Biochemist: The starting design is a nanobody against a polyhydroxyalkanoic acid system protein from Gammaproteobacteria, with each chain numbered sequentially.

The target is: MFLATINIQRSHQLPLDEIKQKAEQLAQNLTQRIGGRYRWQGDTVHYTYTGVKARIDCGESDILIDINLSFLASVFRGTIEEEVRETLDKHLT

The nanobody is: QVQLVESGGGLVQAGGSLRLSCAASGSLSSDALAGWYRQAPGKQRELVAAILSVDLTYYADSVKGRFTLSRDNAKNTVYLQMNSLKPEDTAVYYCNVDDGPDYWGQGTQVTVSS

Computed backbone of the complex, before any changes:
């Protein structure tokens, strides 16, 4: 039994407050899709659901997303990654 | 602590249907992950179906379109509706719930005769 991870990095040229709005939209999409909750800690969003934990780090020139999945949740890795990447593509282009 | 009890297994002819139930005793969060595994003699246990949320379910390719996983939080129960059963579905079926700690049932035998 082992954990699966999703690691995504994107460059951006948005102001920090705009990238934080996009990060919050991503966390809200996860909450609506899966459930759970999120909180801010500085420029980082921490999302938590049973079997799914995500960290979204907002930088001035990039955004870093790390998602950890429990063994059972890991079967959804591809679906979650695709939705996260699609959301980022919509909002960062 | 949580105990899982599977029921609904048995002997059925090919083309038939069974509904497996997995009832939990004790406290589970409404967000607990649930799934069904199966293990045929001499084979490794394989994931058959899992549910992360109402809109996110997984089915193994061998059961897509025939099996439906559902969940009744009020009854603390997870179901697997198995339709159009085939002899190759013969296995012991195990319920698994991940609520932080993992819980496993004892298994229920499903036998599909041709």
């Amino acid at each position: 039994m082992f954990l699966a991870t999703i690691n995504i990095q994107r460059s951006h040229q948005l102001p920090l407050d705009e990238i934080k709005q996009k990060a919050e939209q991503l966390a809200q999409n996860l909450t609506q899709r899966i459930g759970g909750r999120y909180r801010w800690q500085g420029d980082t969003v921490h999302y938590t659901y049973t079997g799914v934990k995500a960290r979204i780090d907002c930088g001035e020139s990039d955004i870093l997303i790390d998602i950890n999945l429990s063994f059972l949740a890991s079967v959804f890795r591809g679906t979650i990654e695709e939705e996260v990447r699609e959301t980022l593509d919509k909002h960062l282009t | 602590q949580v105990q899982l009890v599977e029921s609904g297994g048995g002997l059925v002819q090919a083309g038939g249907s069974l509904r497996l139930s997995c009832a939990a005793s004790g406290s589970l969060s409404s967000d607990a992950l649930a799934g069904w595994y199966r293990q045929a003699p001499g084979k490794q246990r394989e994931l058959v179906a899992a549910i992360l949320s109402v809109d996110l379910t997984y089915y193994a390719d061998s059961v897509k379109g025939r099996f439906t996983l559902s969940r009744d939080n009020a009854k603390n129960t997870v179901y697997l509706q198995m339709n159009s059963l085939k002899p190759e579905d013969t296995a012991v079926y195990y319920c698994n719930v991940d609520d932080g700690p993992d819980y496993w049932g004892q298994g229920t035998q499903v036998t599909v005769s041709s």

How does it sit?

Structural biologist: Every structure and binding change here is computed, not measured. The binder covers a largely hydrophobic helical patch, the target's F71, L72, A73, V75 and F76, using L33 in CDR1, framework Y37 and L47, and A50, L56 and Y58 in CDR2. Its L52 lies against target I34, Y49 and F76. Binder S53 and D55 hydrogen-bond to target R33, and D98 in CDR3 to target S70.

Biochemist: With that as our template, does D31Y+N96W improve or worsen binding?

Structural biologist: Neither; the prediction looks neutral. Binder Y31 rests on target Y49, as the aspartate does. W96 reaches target F71 and L72, but binder Y37 loses both and A50 loses L72, so the tryptophan may simply replace existing packing.

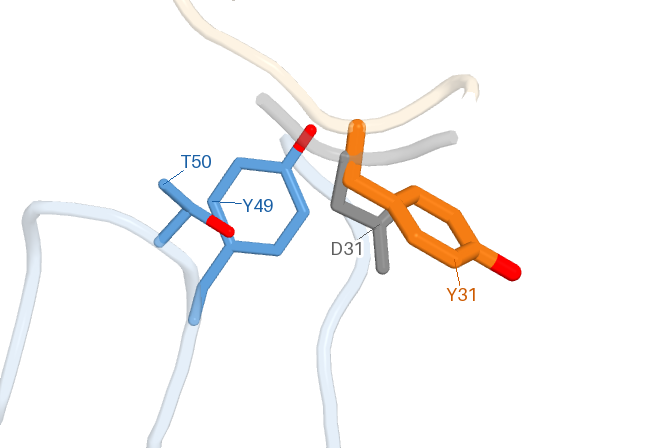
D31Y near target Y49 and T50, with the old side chain gray, the new one orange and target residues blue. In every panel, a dashed line is a polar contact in that particular model; only those that persist from model to model count as bonds in the text.

Biochemist: Does D31S+L33R+S53Q push affinity up or down?

Structural biologist: Down, in the model, with no reliable pose to inspect. Binder L33 normally sits against target T50, L72 and A73, probably a poor place for a charge, though the other substitutions could contribute.

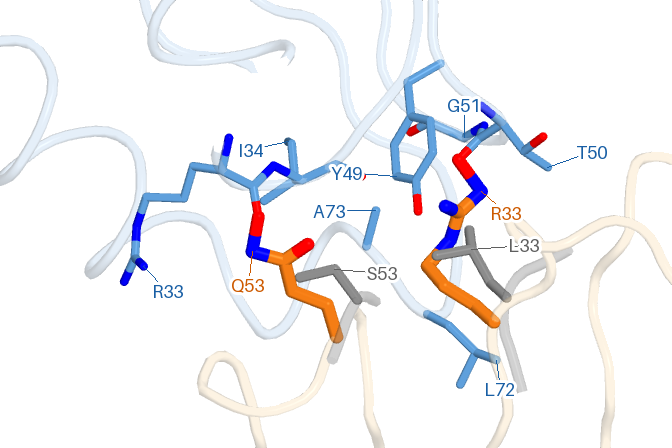
L33R and S53Q near target R33, I34, T50 and L72.

Biochemist: Is L33V+I51T an upgrade?

Structural biologist: More of a predicted sidegrade. The shorter valine keeps target L72 but loses T50 and A73, while binder L52 picks up target V52. Binder position 51 only grazes target F76 either way.

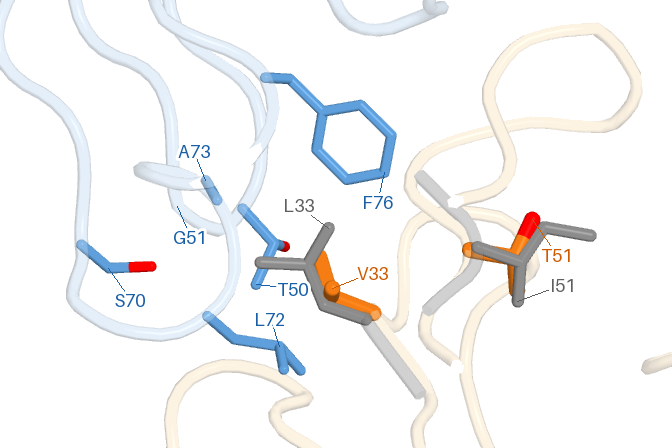
L33V and I51T near target T50, L72, A73 and F76.

Biochemist: Is the binder worse than the template after L33H+S53P+Y58L?

Structural biologist: Yes, it is expected to bind far worse, and its placement is uncertain. Histidine brings polarity to a greasy spot, proline removes the hydroxyl available to target R33's backbone, and leucine replaces a ring lying on target V75 and F76. Any could be responsible.

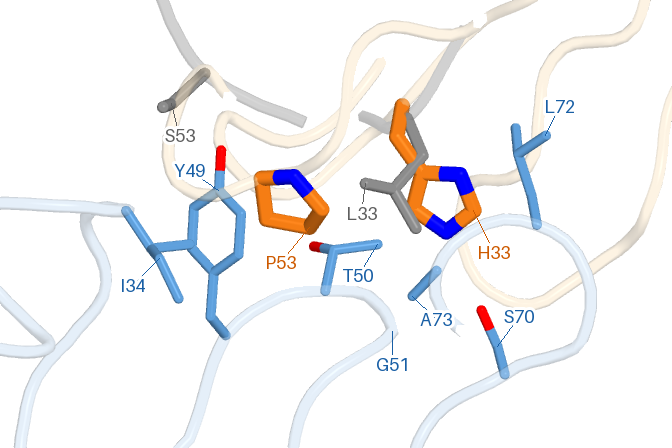
L33H and S53P, laid onto the template's pose, near target I34, T50 and L72.

Biochemist: Does A50F+I51Y enhance binding?

Structural biologist: No, it reduces predicted binding, and no trustworthy pose emerges. Binder A50 already meets target L72 and F76 with just a methyl group, so I suspect a ring crowds them.

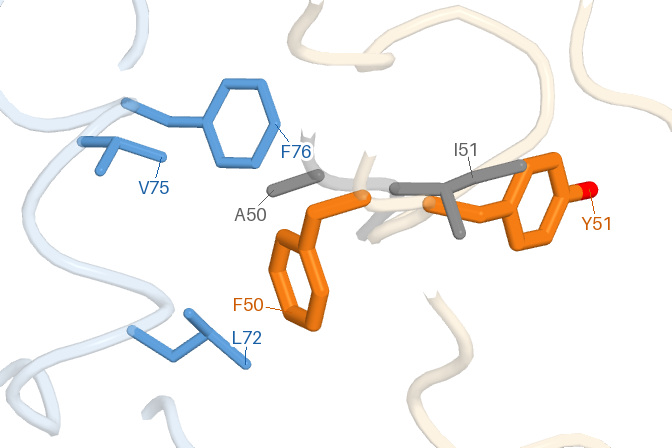
A50F and I51Y near target L72, V75 and F76.

Biochemist: Pick the word for A50I+Y58L+D98S: stronger or weaker?

Structural biologist: Much weaker, by prediction, again without a dependable structure. Binder position 50 grows, 58 loses its ring, and 98 loses the carboxylate that bonds to target S70. Their effects can't be separated.

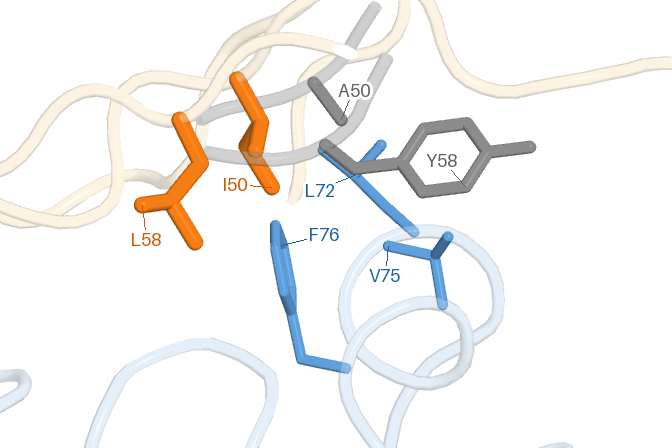
A50I and Y58L near target L72, V75 and F76.

Biochemist: Does I51L+T57Y help or hurt?

Structural biologist: Neither, computationally. Both binder positions merely brush target F76 before and after, so their side chains probably contribute little. The starting design remains the template.

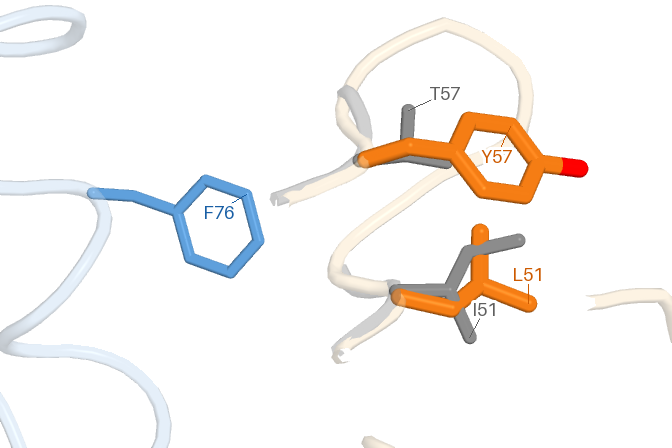
T57Y and I51L near target F76.

Biochemist: Your opinion on L33F+L56M+T57Y: affinity up or down?

Structural biologist: Predicted affinity goes down, and the pose is unresolved. Since T57Y is tolerated in the previous round, suspicion falls on a bulky ring at binder 33, or a flexible methionine replacing the leucine against target R33 and F76.

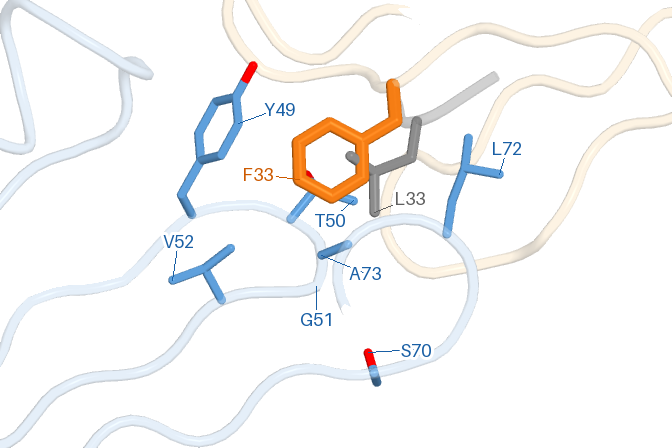
L33F near target Y49, T50, L72 and A73.

Biochemist: Would D31G+L52Y be an upgrade?

Structural biologist: No, a sidegrade in the model. Binder Y52 keeps target I34, Y49 and F76, trading a backbone hydrogen bond with Y49 for a bond to target T50's backbone. Binder G31 now bonds to Y49 through its own backbone, perhaps compensating.

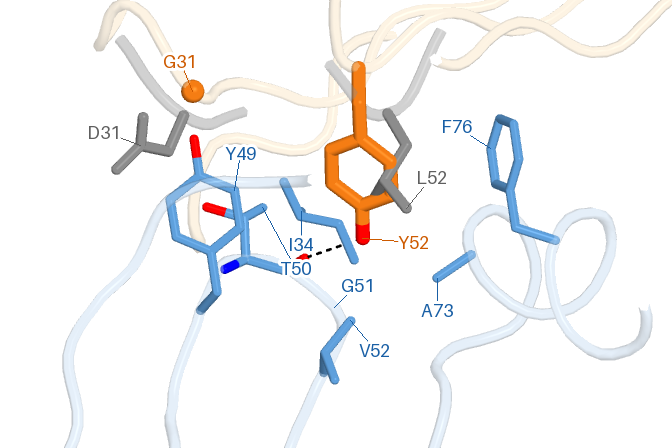
L52Y and D31G near target I34, Y49, T50 and F76.

Biochemist: Does L56I+N96P leave a worse binder than the template?

Structural biologist: No, it is predicted to bind better, and becomes the template. Binder I56 keeps target F76 but leaves R33, L52 gains target I80, and A50 loses target L72. P96 hardly reaches L72, like the asparagine. Deeper seating of L52 or a stiffer CDR3 base might explain it, but neither substitution is tested alone.

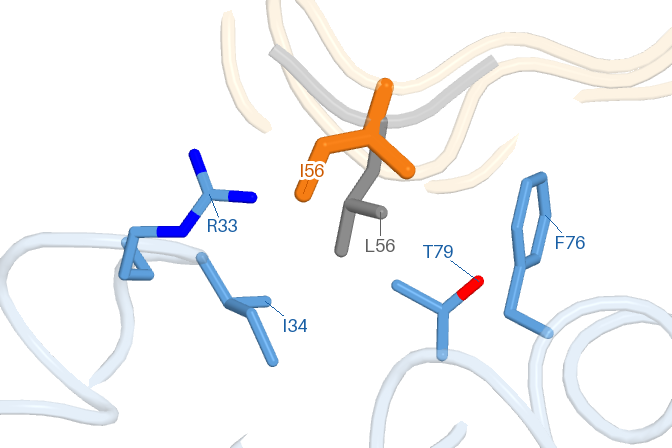
L56I near target R33, I34, F76 and T79.

Biochemist: Is binding enhanced by D31S+Y58K+P101V?

Structural biologist: No, computed binding is essentially unaltered, so none carries forward. Binder K58 lies along target V75 and F76 and adds a hydrogen bond to V75's backbone. S31 swaps a backbone bond with target Y49 for a bond to T50. Binder 101 makes no lasting contact either way.

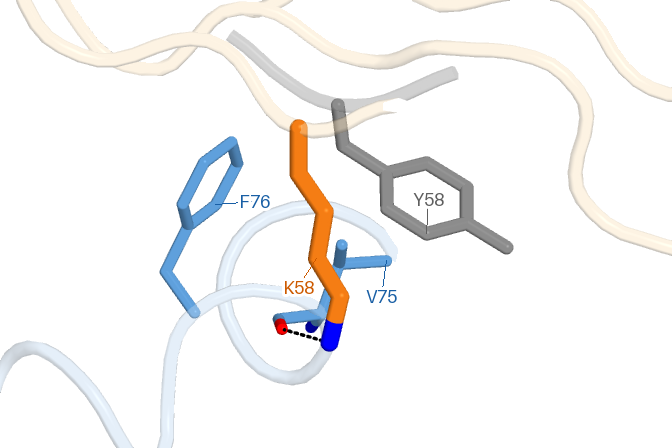
Y58K near target V75 and F76.

Biochemist: Stronger or weaker with A32P+I51T+L52Y?

Structural biologist: Far weaker, the model says, with no convincing pose. I51T and L52Y each appear in neutral variants, which points toward proline distorting CDR1 beside target Y49. But the template has since changed, and tyrosine may no longer fit where L52 reaches target I80.

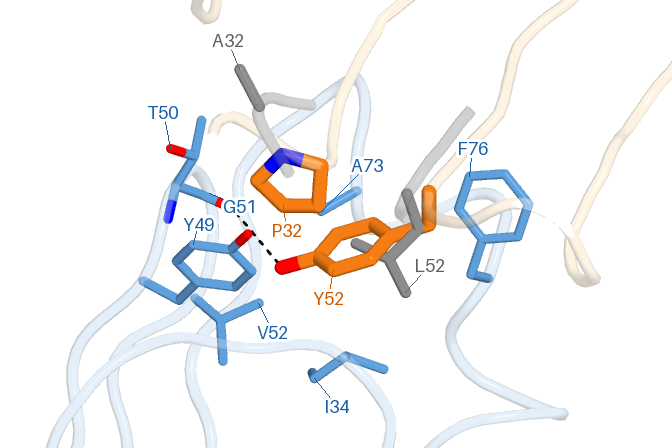
L52Y and A32P near target I34, Y49, T50 and F76.

Biochemist: Can you tell me whether L52I+D98N improves or worsens binding?

Structural biologist: It worsens predicted binding greatly. Binder I52 keeps target I34, Y49 and F76 but loses I80 and the backbone bond to Y49. N98 lets go of target S70. These conservative substitutions suggest that branching at 52, charge at 98, or both, matter.

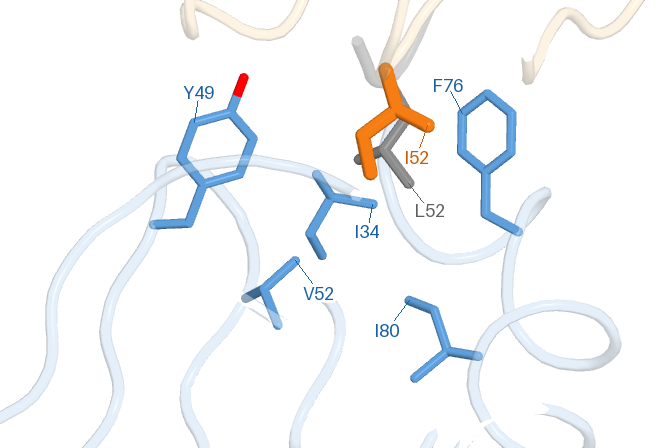
L52I near target I34, Y49, F76 and I80.

Biochemist: Which way does L33I+Y58K move affinity?

Structural biologist: Up, by prediction, making this the template. Binder I33 keeps target L72 and A73 but drops T50. K58 bonds to target V75's backbone while touching F76. Elsewhere, binder P96 meets target F71, and D98 bonds to the backbone of F71 and L72. Carboxylates suit exposed amides at a helix's start, so that may help. Lysine's earlier neutral showing suggests context matters.

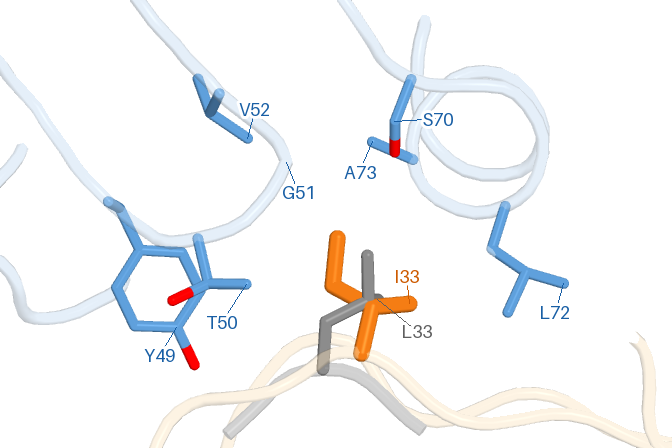
L33I near target T50, L72 and A73.

Biochemist: Is K58Y+P96N, restoring both original residues, an upgrade?

Structural biologist: No, a large predicted downgrade. Binder Y58 covers target V75 and F76 without the hydrogen bond, and N96 loses target F71. Binder D98, though unchanged, loses its backbone bonds to F71 and L72. I infer that lysine, proline or both help position it.

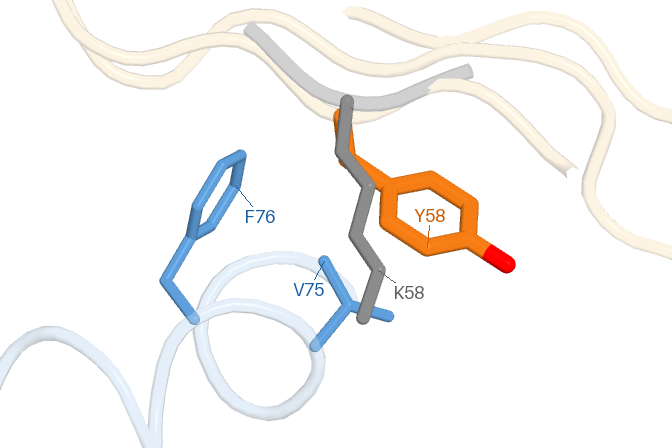
K58Y near target V75 and F76.

Biochemist: Is the binder worse after L52F+I56V?

Structural biologist: Yes, far worse in the model. Binder F52 gains target V52 but loses I80 and the backbone bond to Y49, the same losses as with isoleucine. V56 still touches target F76, although its shorter side chain could share the blame.

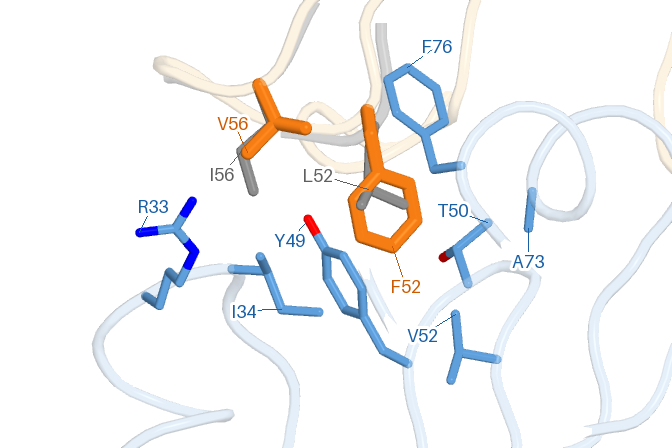
L52F and I56V near target I34, Y49, V52 and F76.

Biochemist: Does I33L+D99E+P101V enhance binding?

Structural biologist: Yes, it enhances predicted binding, and all three are kept. Binder L33 regains target T50, and binder S29 and D31 form hydrogen bonds with that threonine, while D31 loses its backbone bond to target Y49. Neither E99 nor V101 steadily touches the target, so contacts don't explain any part they play.

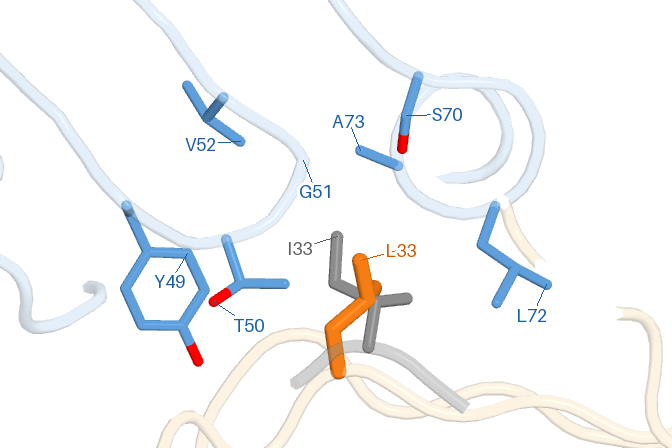
I33L near target Y49, T50, L72 and A73.

Biochemist: Which design is best overall?

Structural biologist: That one, L56I+Y58K+N96P+D99E+P101V relative to the start. It has a confidently modelled interface and far better predicted binding.

Its sequence is: QVQLVESGGGLVQAGGSLRLSCAASGSLSSDALAGWYRQAPGKQRELVAAILSVDITKYADSVKGRFTLSRDNAKNTVYLQMNSLKPEDTAVYYCPVDEGVDYWGQGTQVTVSS

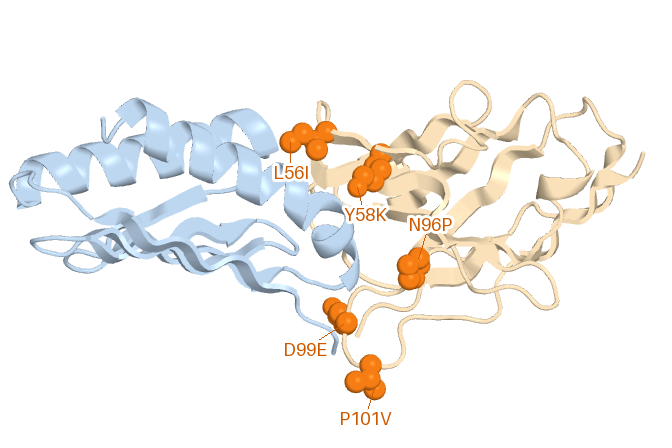
The final complex, with the target pale blue, the binder pale orange and side chains differing from the start as orange spheres.

Biochemist: So what does this target want from a binder?

Structural biologist: The predictions favor aliphatic packing bordered by hydrogen bonds. On the binder, that means leucine at 52, reaching target I34, Y49, F76 and I80; leucine or a similar aliphatic residue at 33, against target L72 and A73; and a small alanine at 50 and isoleucine at 56, against target F76. Binder Y37, Y103 and W104 surround target F71.

For polar contacts, they favor binder S53 at target R33's backbone, K58 at V75's backbone, and D98 at S70 and the adjoining backbone, with P96 nearby. Binder positions 31, 51 and 57 seem more forgiving.

They disfavor variants with charged or aromatic residues at binder 33, bulk at 50, proline at 32 or 53, isoleucine or phenylalanine at 52, leucine at 58, or no carboxylate at 98. Those substitutions all come in combinations, so each warning is an inference.